# Recognizing a sulfur carrier protein with a nanobody

A surface that mixes oily side chains with charged ones sets a binder two tasks: it must cover the nonpolar groups, and it must compensate any polar group that it takes away from water. The site studied here, on the molybdopterin synthase sulfur carrier subunit from Actinomycetes, presents phenylalanines, leucines and prolines alongside arginines and exposed backbone.

Target sequence: MEPVRVRLFAAAREAAGTSETTAEVATLGDLLDDLMRRYEDLGPVLTRCSVLLDGTRTTDRATVIPAGGTVDVLPPFAGG

Starting nanobody: QVQLQESGGGLVQAGGSLRLSCAASGGTSSLFAMAWFRQAPGKAREFAAGIILIVGYKDYEDSVKGRFTISRDNAKNTMYLQMNSLKPEDTAVYYCAAVDEDDYDGSNPLSDFTYWGKGTQVTVSS

Every structure and every effect on binding described here comes from calculation, not experiment. Numbering runs sequentially along each chain, not by an antibody scheme, and residues belong to the nanobody unless assigned to the target. Each mutant is built on and compared with the current lead, the best design so far, which is initially the starting nanobody.

## 1. V55M + Y57G

In CDR2, Val55 lies against target Phe9 and Leu74, and Tyr57 against target Leu52 and Leu74. Changing both brings a large predicted loss, and the starting design stays the current lead. The mutant cannot be placed reliably on the target. Removing the tyrosine ring plausibly uncovers the leucines, although the methionine's share is unknown.

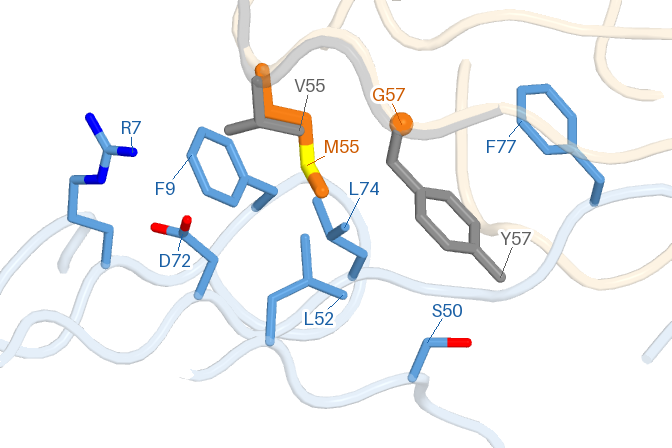
V55M + Y57G laid onto the earlier pose, with old side chains in gray, new ones in orange and target residues, including Phe9, Leu52 and Leu74, in blue. Throughout, dashed lines are the polar contacts of just the one model drawn; the text counts only contacts that most of the models share.

## 2. I51M + D59F

Ile51 only grazes target Phe77, whereas Asp59 rests against it. Predicted binding is essentially unchanged, and neither mutation is kept. Phe59 meets the same ring and Met51 makes no lasting contact, while Ala33 and Phe47 lose touch with target Phe77. The extra aromatic group may simply redistribute the packing.

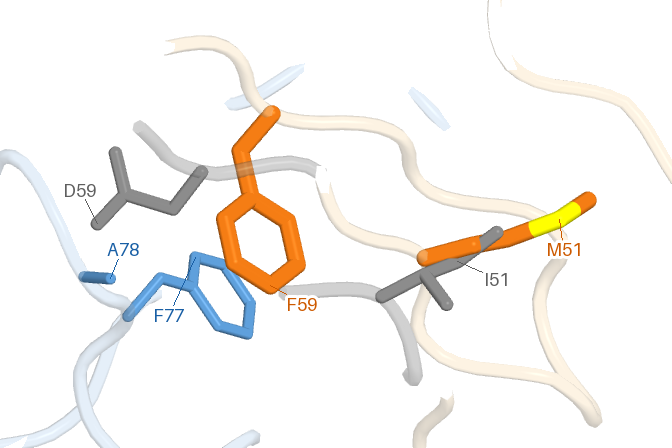
I51M + D59F with target Phe77 and Ala78.

## 3. I54V + D105T + N108D

Ile54 touches target Phe9, the backbone of Asp105 hydrogen-bonds to target Arg48, and Asn108 has no regular partner. The prediction hardly moves, so the current lead stands. Val54 and Thr105 preserve the old contacts, and Asp108 remains unengaged. A backbone hydrogen bond needs no particular side chain, which may explain its survival here.

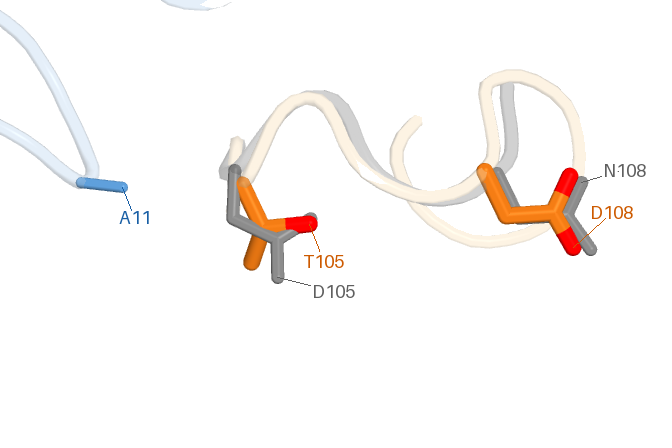
D105T + N108D with target Ala11.

## 4. I52V + D59S

Ile52 and Asp59, both in CDR2, lean on target Phe77. Shortening them gives a predicted gain, and this mutant becomes the current lead. Both new residues still meet the ring, and Val52 also reaches target Leu74. Smaller side chains may let the loop settle better onto this nonpolar patch, but neither mutation can be credited alone.

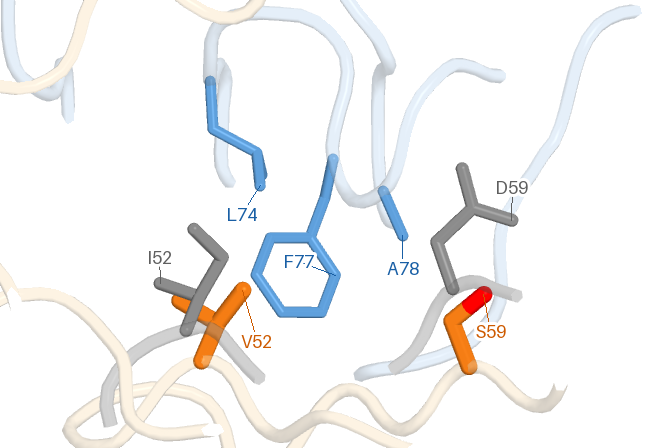
I52V + D59S beside target Leu74, Phe77 and Ala78.

## 5. Y104N + D105R

In CDR3, Tyr104 covers target Pro75, Pro76 and Phe77 and hydrogen-bonds to the Pro76 backbone. Asp105 now holds target Arg48 by a salt bridge as well as its backbone bond. The result is a predicted loss, and the pair is dropped. Neither replacement keeps a steady contact, and the nanobody shifts position. Losing the ring and putting a positive charge near an arginine could both contribute.

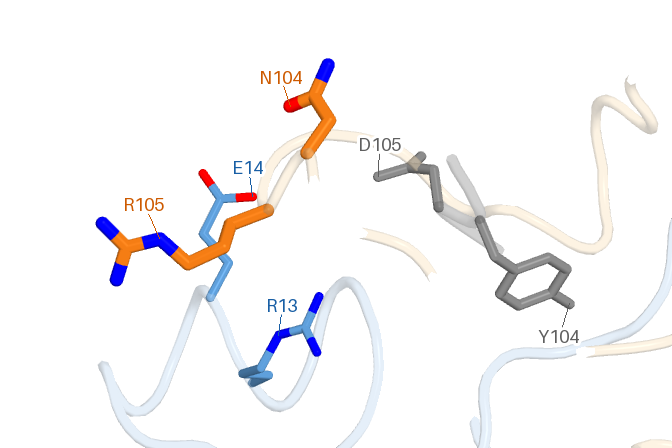
Y104N + D105R, with the old binder laid onto the new pose, near target Arg13 and Glu14.

## 6. E101Q + Y104S

Glu101 touches target Phe9, hydrogen-bonds to the backbone of target Ala10 and forms a salt bridge with target Arg13. Tyr104 spans target Pro75 to Phe77. A large predicted loss rules this mutant out, and no dependable binding geometry emerges. The likely cause is the removal of a charge and a broad packing surface at once.

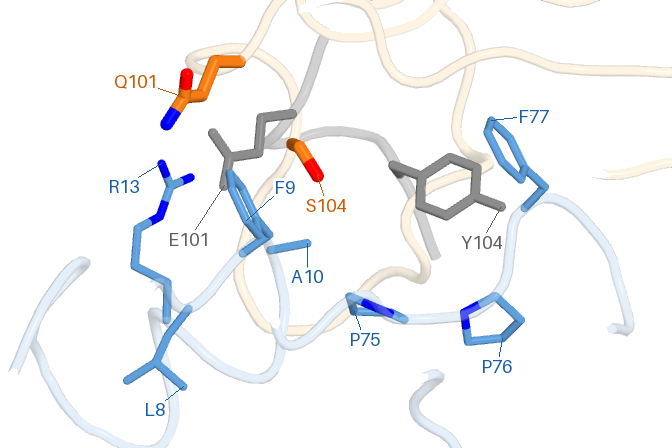
E101Q + Y104S among target Ala10, Arg13, Pro75 and Phe77.

## 7. I54W + G106V

Ile54 sits on target Phe9, while Gly106 just brushes target Pro75 and Pro76. Enlarging both produces a large predicted loss, and the current lead is unchanged. Crowding is a reasonable guess, but there is no trustworthy model of the complex to show where.

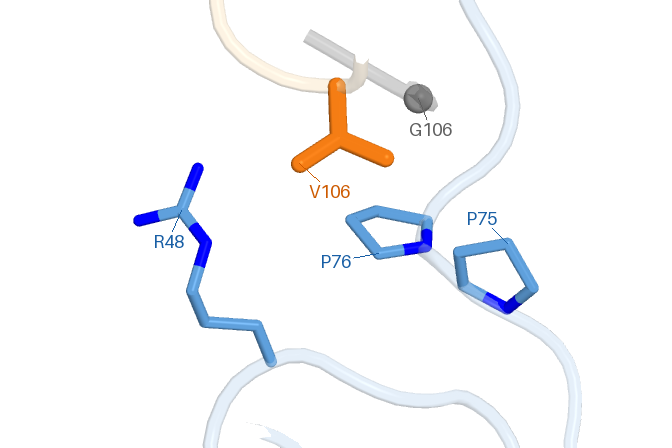
G106V near target Arg48, Pro75 and Pro76.

## 8. S59D + D105T

Ser59 contacts target Phe77, and Asp105 engages target Arg48 through both charge and backbone. This pair is set aside after a predicted loss. Asp59 keeps the ring contact, but Thr105 only skims target Arg48 and Pro75. Mutant 3 tolerates the same threonine, so the cost may depend on context: here there is a salt bridge to lose, and the backbone bond goes with it.

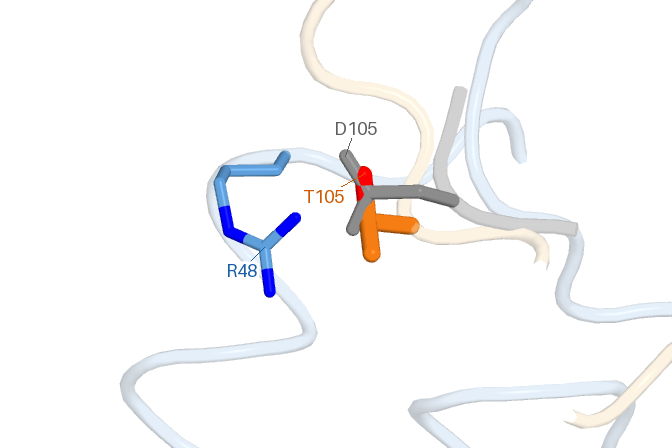
D105T beside target Arg48.

## 9. V99Q + E101G + D112G

Val99 and Asp112 have no consistent contact with the target, whereas Glu101 engages target Phe9, Ala10 and Arg13. The predicted loss is large, and the mutant, which finds no convincing placement, is discarded. Deleting the glutamate side chain is the most direct explanation, although the other mutations could reshape CDR3.

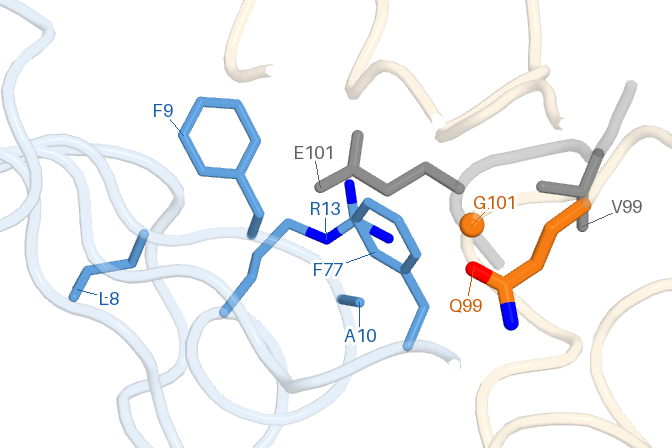
V99Q + E101G with target Phe9, Ala10, Arg13 and Phe77.

## 10. Y104R + D105N

Tyr104 lies across target Pro75, Pro76 and Phe77, and Asp105 pairs with target Arg48. Replacing them causes a large predicted loss, so the current lead holds. The new contacts cannot be assigned with confidence. Arginine is probably a poor substitute for an aromatic ring on this nonpolar stretch, and asparagine cannot form a salt bridge.

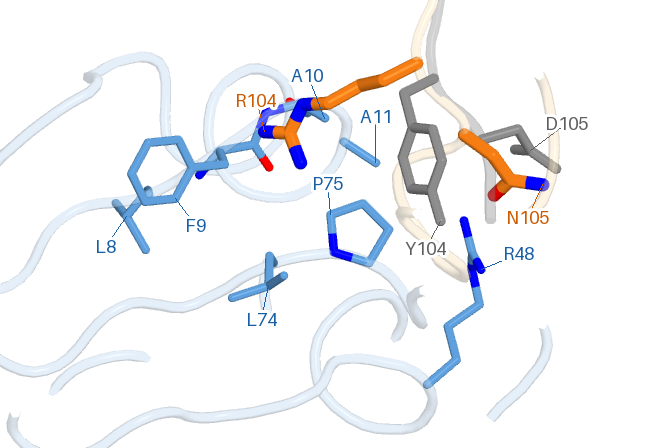
Y104R + D105N laid onto the earlier pose, with target Ala10, Arg48 and Pro75.

## 11. S59D + Y104F

Ser59 touches target Phe77, while Tyr104 combines packing with a hydrogen bond to the backbone of target Pro76. A predicted gain follows, and both mutations enter the current lead. Phe104 gives up that bond but rests on target Ala10, Pro75 and Phe77. Asp59 and Phe47 also meet target Phe77, and the Gly106 backbone bonds to target Arg48. Because S59D also occurs in the unfavorable mutant 8, the more hydrophobic ring is a plausible contributor, though it is not tested alone.

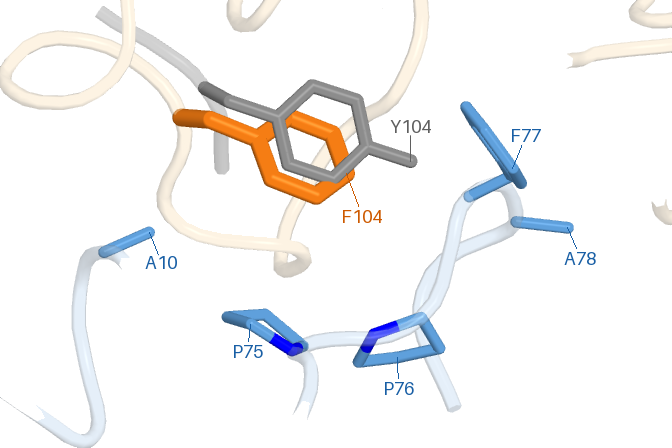
Y104F against target Ala10, Pro75, Pro76 and Phe77.

## 12. G50M + D105V

Gly50 lies at the fringe of target Phe77, and the Asp105 backbone bonds to target Arg48. The mutant shows a large predicted loss and is not retained. Met50 reaches the ring as Ala33 loses it, Val105 only grazes the target prolines, and both backbone bonds to target Arg48 disappear. Methionine may crowd the ring's niche while valine unsettles CDR3.

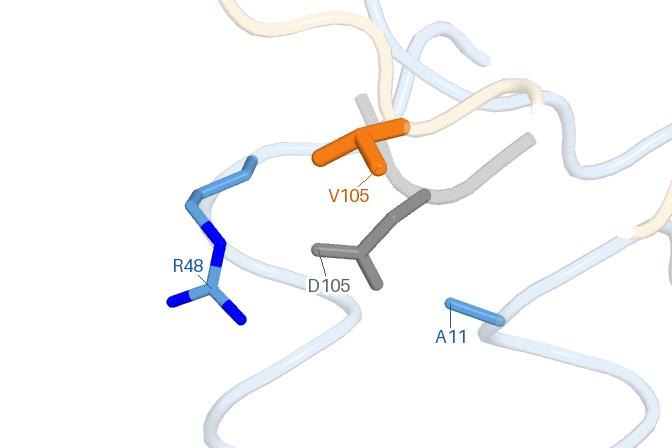
D105V with target Ala11 and Arg48.

## 13. I54F + D102E

Ile54 contacts target Phe9, and Asp102 forms a salt bridge with target Arg13. Together the mutations give a predicted loss, and neither is carried forward. Phe54 has no stable partner, while Glu102 leaves the arginine and faintly touches target Glu14, a like charge. Preserving hydrophobicity or charge is apparently not enough when shape and reach change.

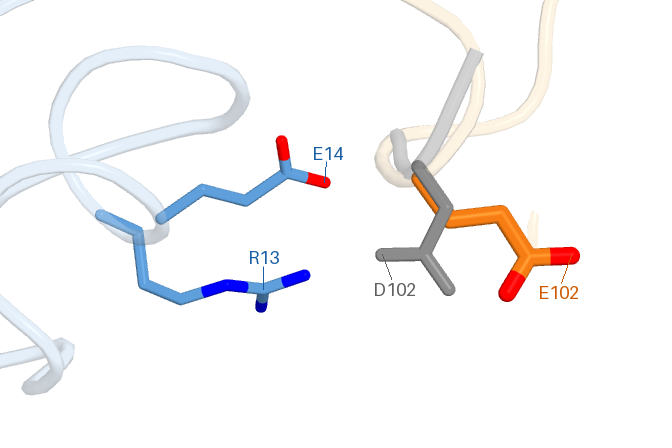
D102E beside target Arg13 and Glu14.

## 14. G50L + E101W + G106L

Gly50 borders target Phe77, Glu101 bonds to target Ala10 and Arg13, and the Gly106 backbone bonds to target Arg48. With all three replaced, the predicted loss is large and the current lead remains. No reliable complex is obtained. The missing carboxylate and the bulk added at either glycine are all candidate causes.

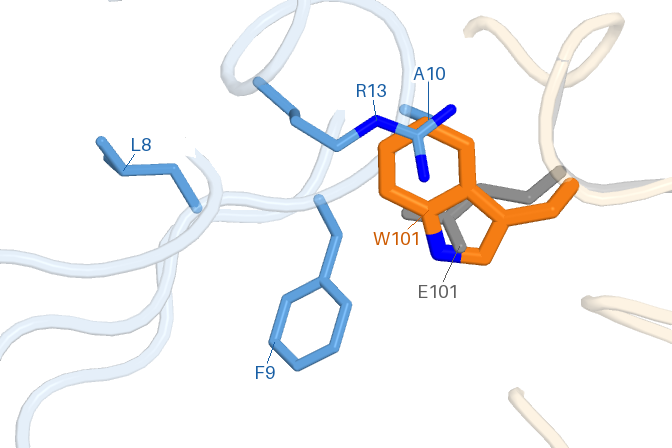
E101W laid onto the earlier pose, near target Phe9, Ala10 and Arg13.

## 15. F104Y + G106I

Phe104 rests on target Ala10, Pro75 and Phe77, and Gly106 offers its backbone to target Arg48. This combination is rejected with a large predicted loss. Tyr104 regains its bond to target Pro76. Ile106 keeps the backbone bond and adds packing on target Ala11, Pro75 and Pro76, but Asp105 loses its own bond to target Arg48. Since earlier leads accommodate Tyr104, strain from the branched isoleucine is a reasonable suspicion.

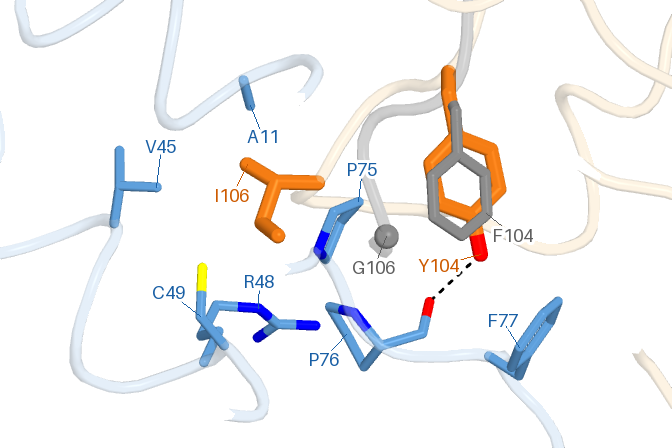
F104Y + G106I among target Ala11, Arg48, Pro75 and Pro76.

## 16. G50S + E101D + D102N

Gly50 scarcely reaches target Phe77, while Glu101 and Asp102 both pair with target Arg13. The outcome is a large predicted loss, and none of the mutations is kept. The binding geometry is uncertain, but shortening one acid and neutralizing the other probably loosens the hold on the arginine. Ser50 may add to the cost.

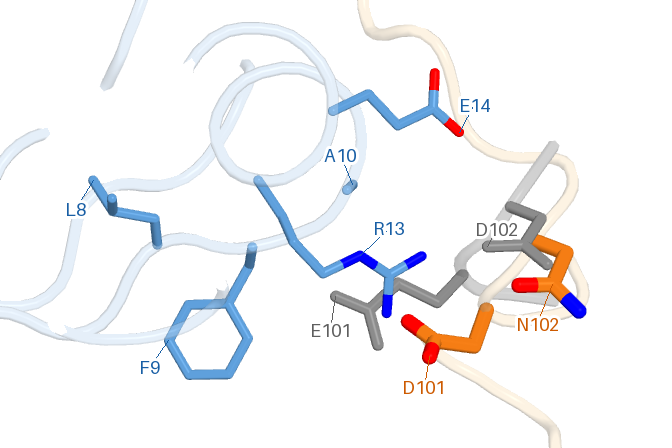
E101D + D102N laid onto the earlier pose, with target Ala10, Arg13 and Glu14.

## 17. V55M + D105T + S107E

Val55 touches target Phe9, the Asp105 backbone bonds to target Arg48, and Ser107 lies at the edge of that arginine. The three mutations yield a predicted gain and pass into the current lead. Met55 spans target Phe9 and Asp72, Thr105 keeps the backbone bond, and Glu107 lies along target Arg48 in a salt bridge. The new ion pair and longer reach may outweigh two lost contacts, Tyr57 with target Leu74 and Gly106 with target Arg48.

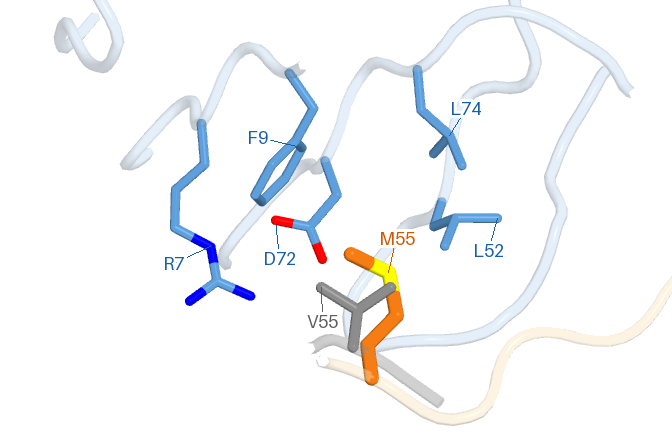
V55M near target Phe9, Asp72 and Leu74.

## 18. I51V + G106V

Ile51 makes marginal contact with target Phe77, as Gly106 now does with target Arg48, Pro75 and Pro76. A large predicted loss leaves the current lead in place. Val51 stays peripheral. Val106 presses on target Val45, Arg48 and Pro75 and bonds to the arginine through its backbone, but Thr105 loses its bond to that residue and Glu107 its packing. The added side chain seems to displace better interactions.

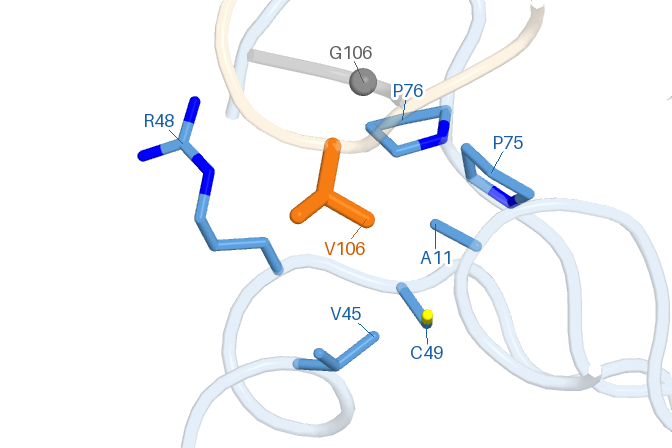
G106V among target Val45, Arg48 and Pro75.

## 19. I51V + E107Y

Ile51 is barely within reach of target Phe77, and Glu107 forms a salt bridge with target Arg48. The mutant suffers a large predicted loss and is dropped. Tyr107 lies on target Ala11 and Arg48 without pairing charges, while Glu101 and Phe104 lose their hydrogen bonds to the backbone of target Ala10 and Ala11, respectively. The missing ion pair is a likely cause. Val51 changes no contact of its own, but it is shared with mutant 18 and could act indirectly in both.

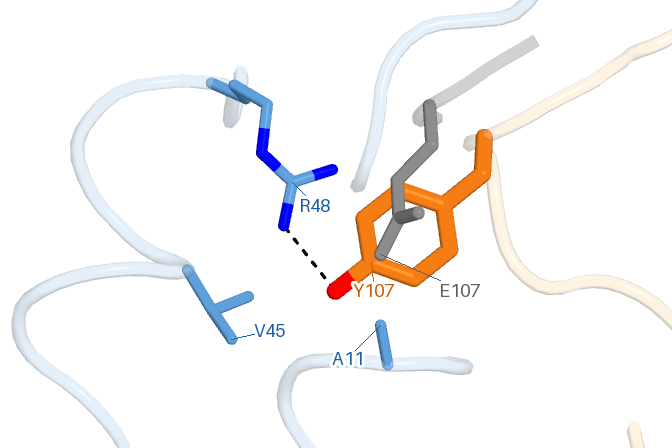
E107Y with target Ala11, Val45 and Arg48.

## What the target wants from a binder

Mutant 17 is the best design overall, carrying I52V + V55M + Y104F + D105T + S107E, with position 59 back at its original aspartate. It shows a large predicted gain over the start, and its modelled interface is moderately confident.

Final sequence: QVQLQESGGGLVQAGGSLRLSCAASGGTSSLFAMAWFRQAPGKAREFAAGIVLIMGYKDYEDSVKGRFTISRDNAKNTMYLQMNSLKPEDTAVYYCAAVDEDDFTGENPLSDFTYWGKGTQVTVSS

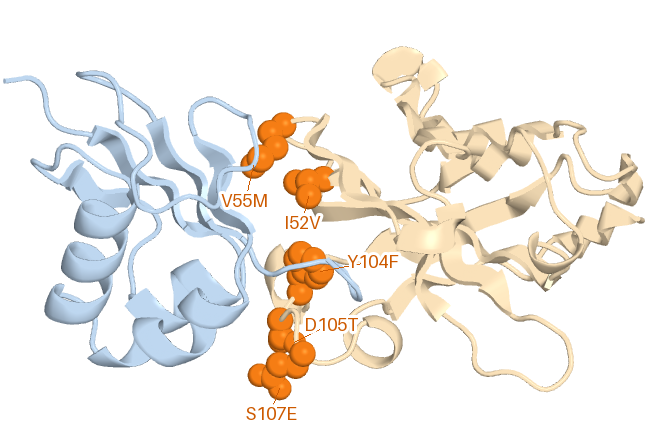
The whole final complex, with the target in pale blue, the binder in pale orange and the side chains that differ from the start as orange spheres.

The predictions favor a closely fitted, mostly nonpolar center. Ala33, Phe47, Val52, Phe104 and Phe113 surround target Phe77, while Phe32 and Met55 cover target Phe9 and Tyr57 covers target Leu52. Position 104 appears to need an aromatic ring, but not a hydroxyl. Position 59 is more permissive, although in the final model its aspartate forms a salt bridge with target Arg57.

Around this center, they favor acids of suitable length facing the arginines: Glu101 and Asp102 for target Arg13, and Glu107 for target Arg48, supported by the backbone of residue 105.

They disfavor replacing Glu101, removing the ring at 57 or 104, placing an aromatic group at 54, and adding a side chain at Gly50 or Gly106, though each warning rests on combined mutations. Extra contact alone does not improve predicted binding at this site, and it seems most useful when the existing hold on the target's arginines is preserved.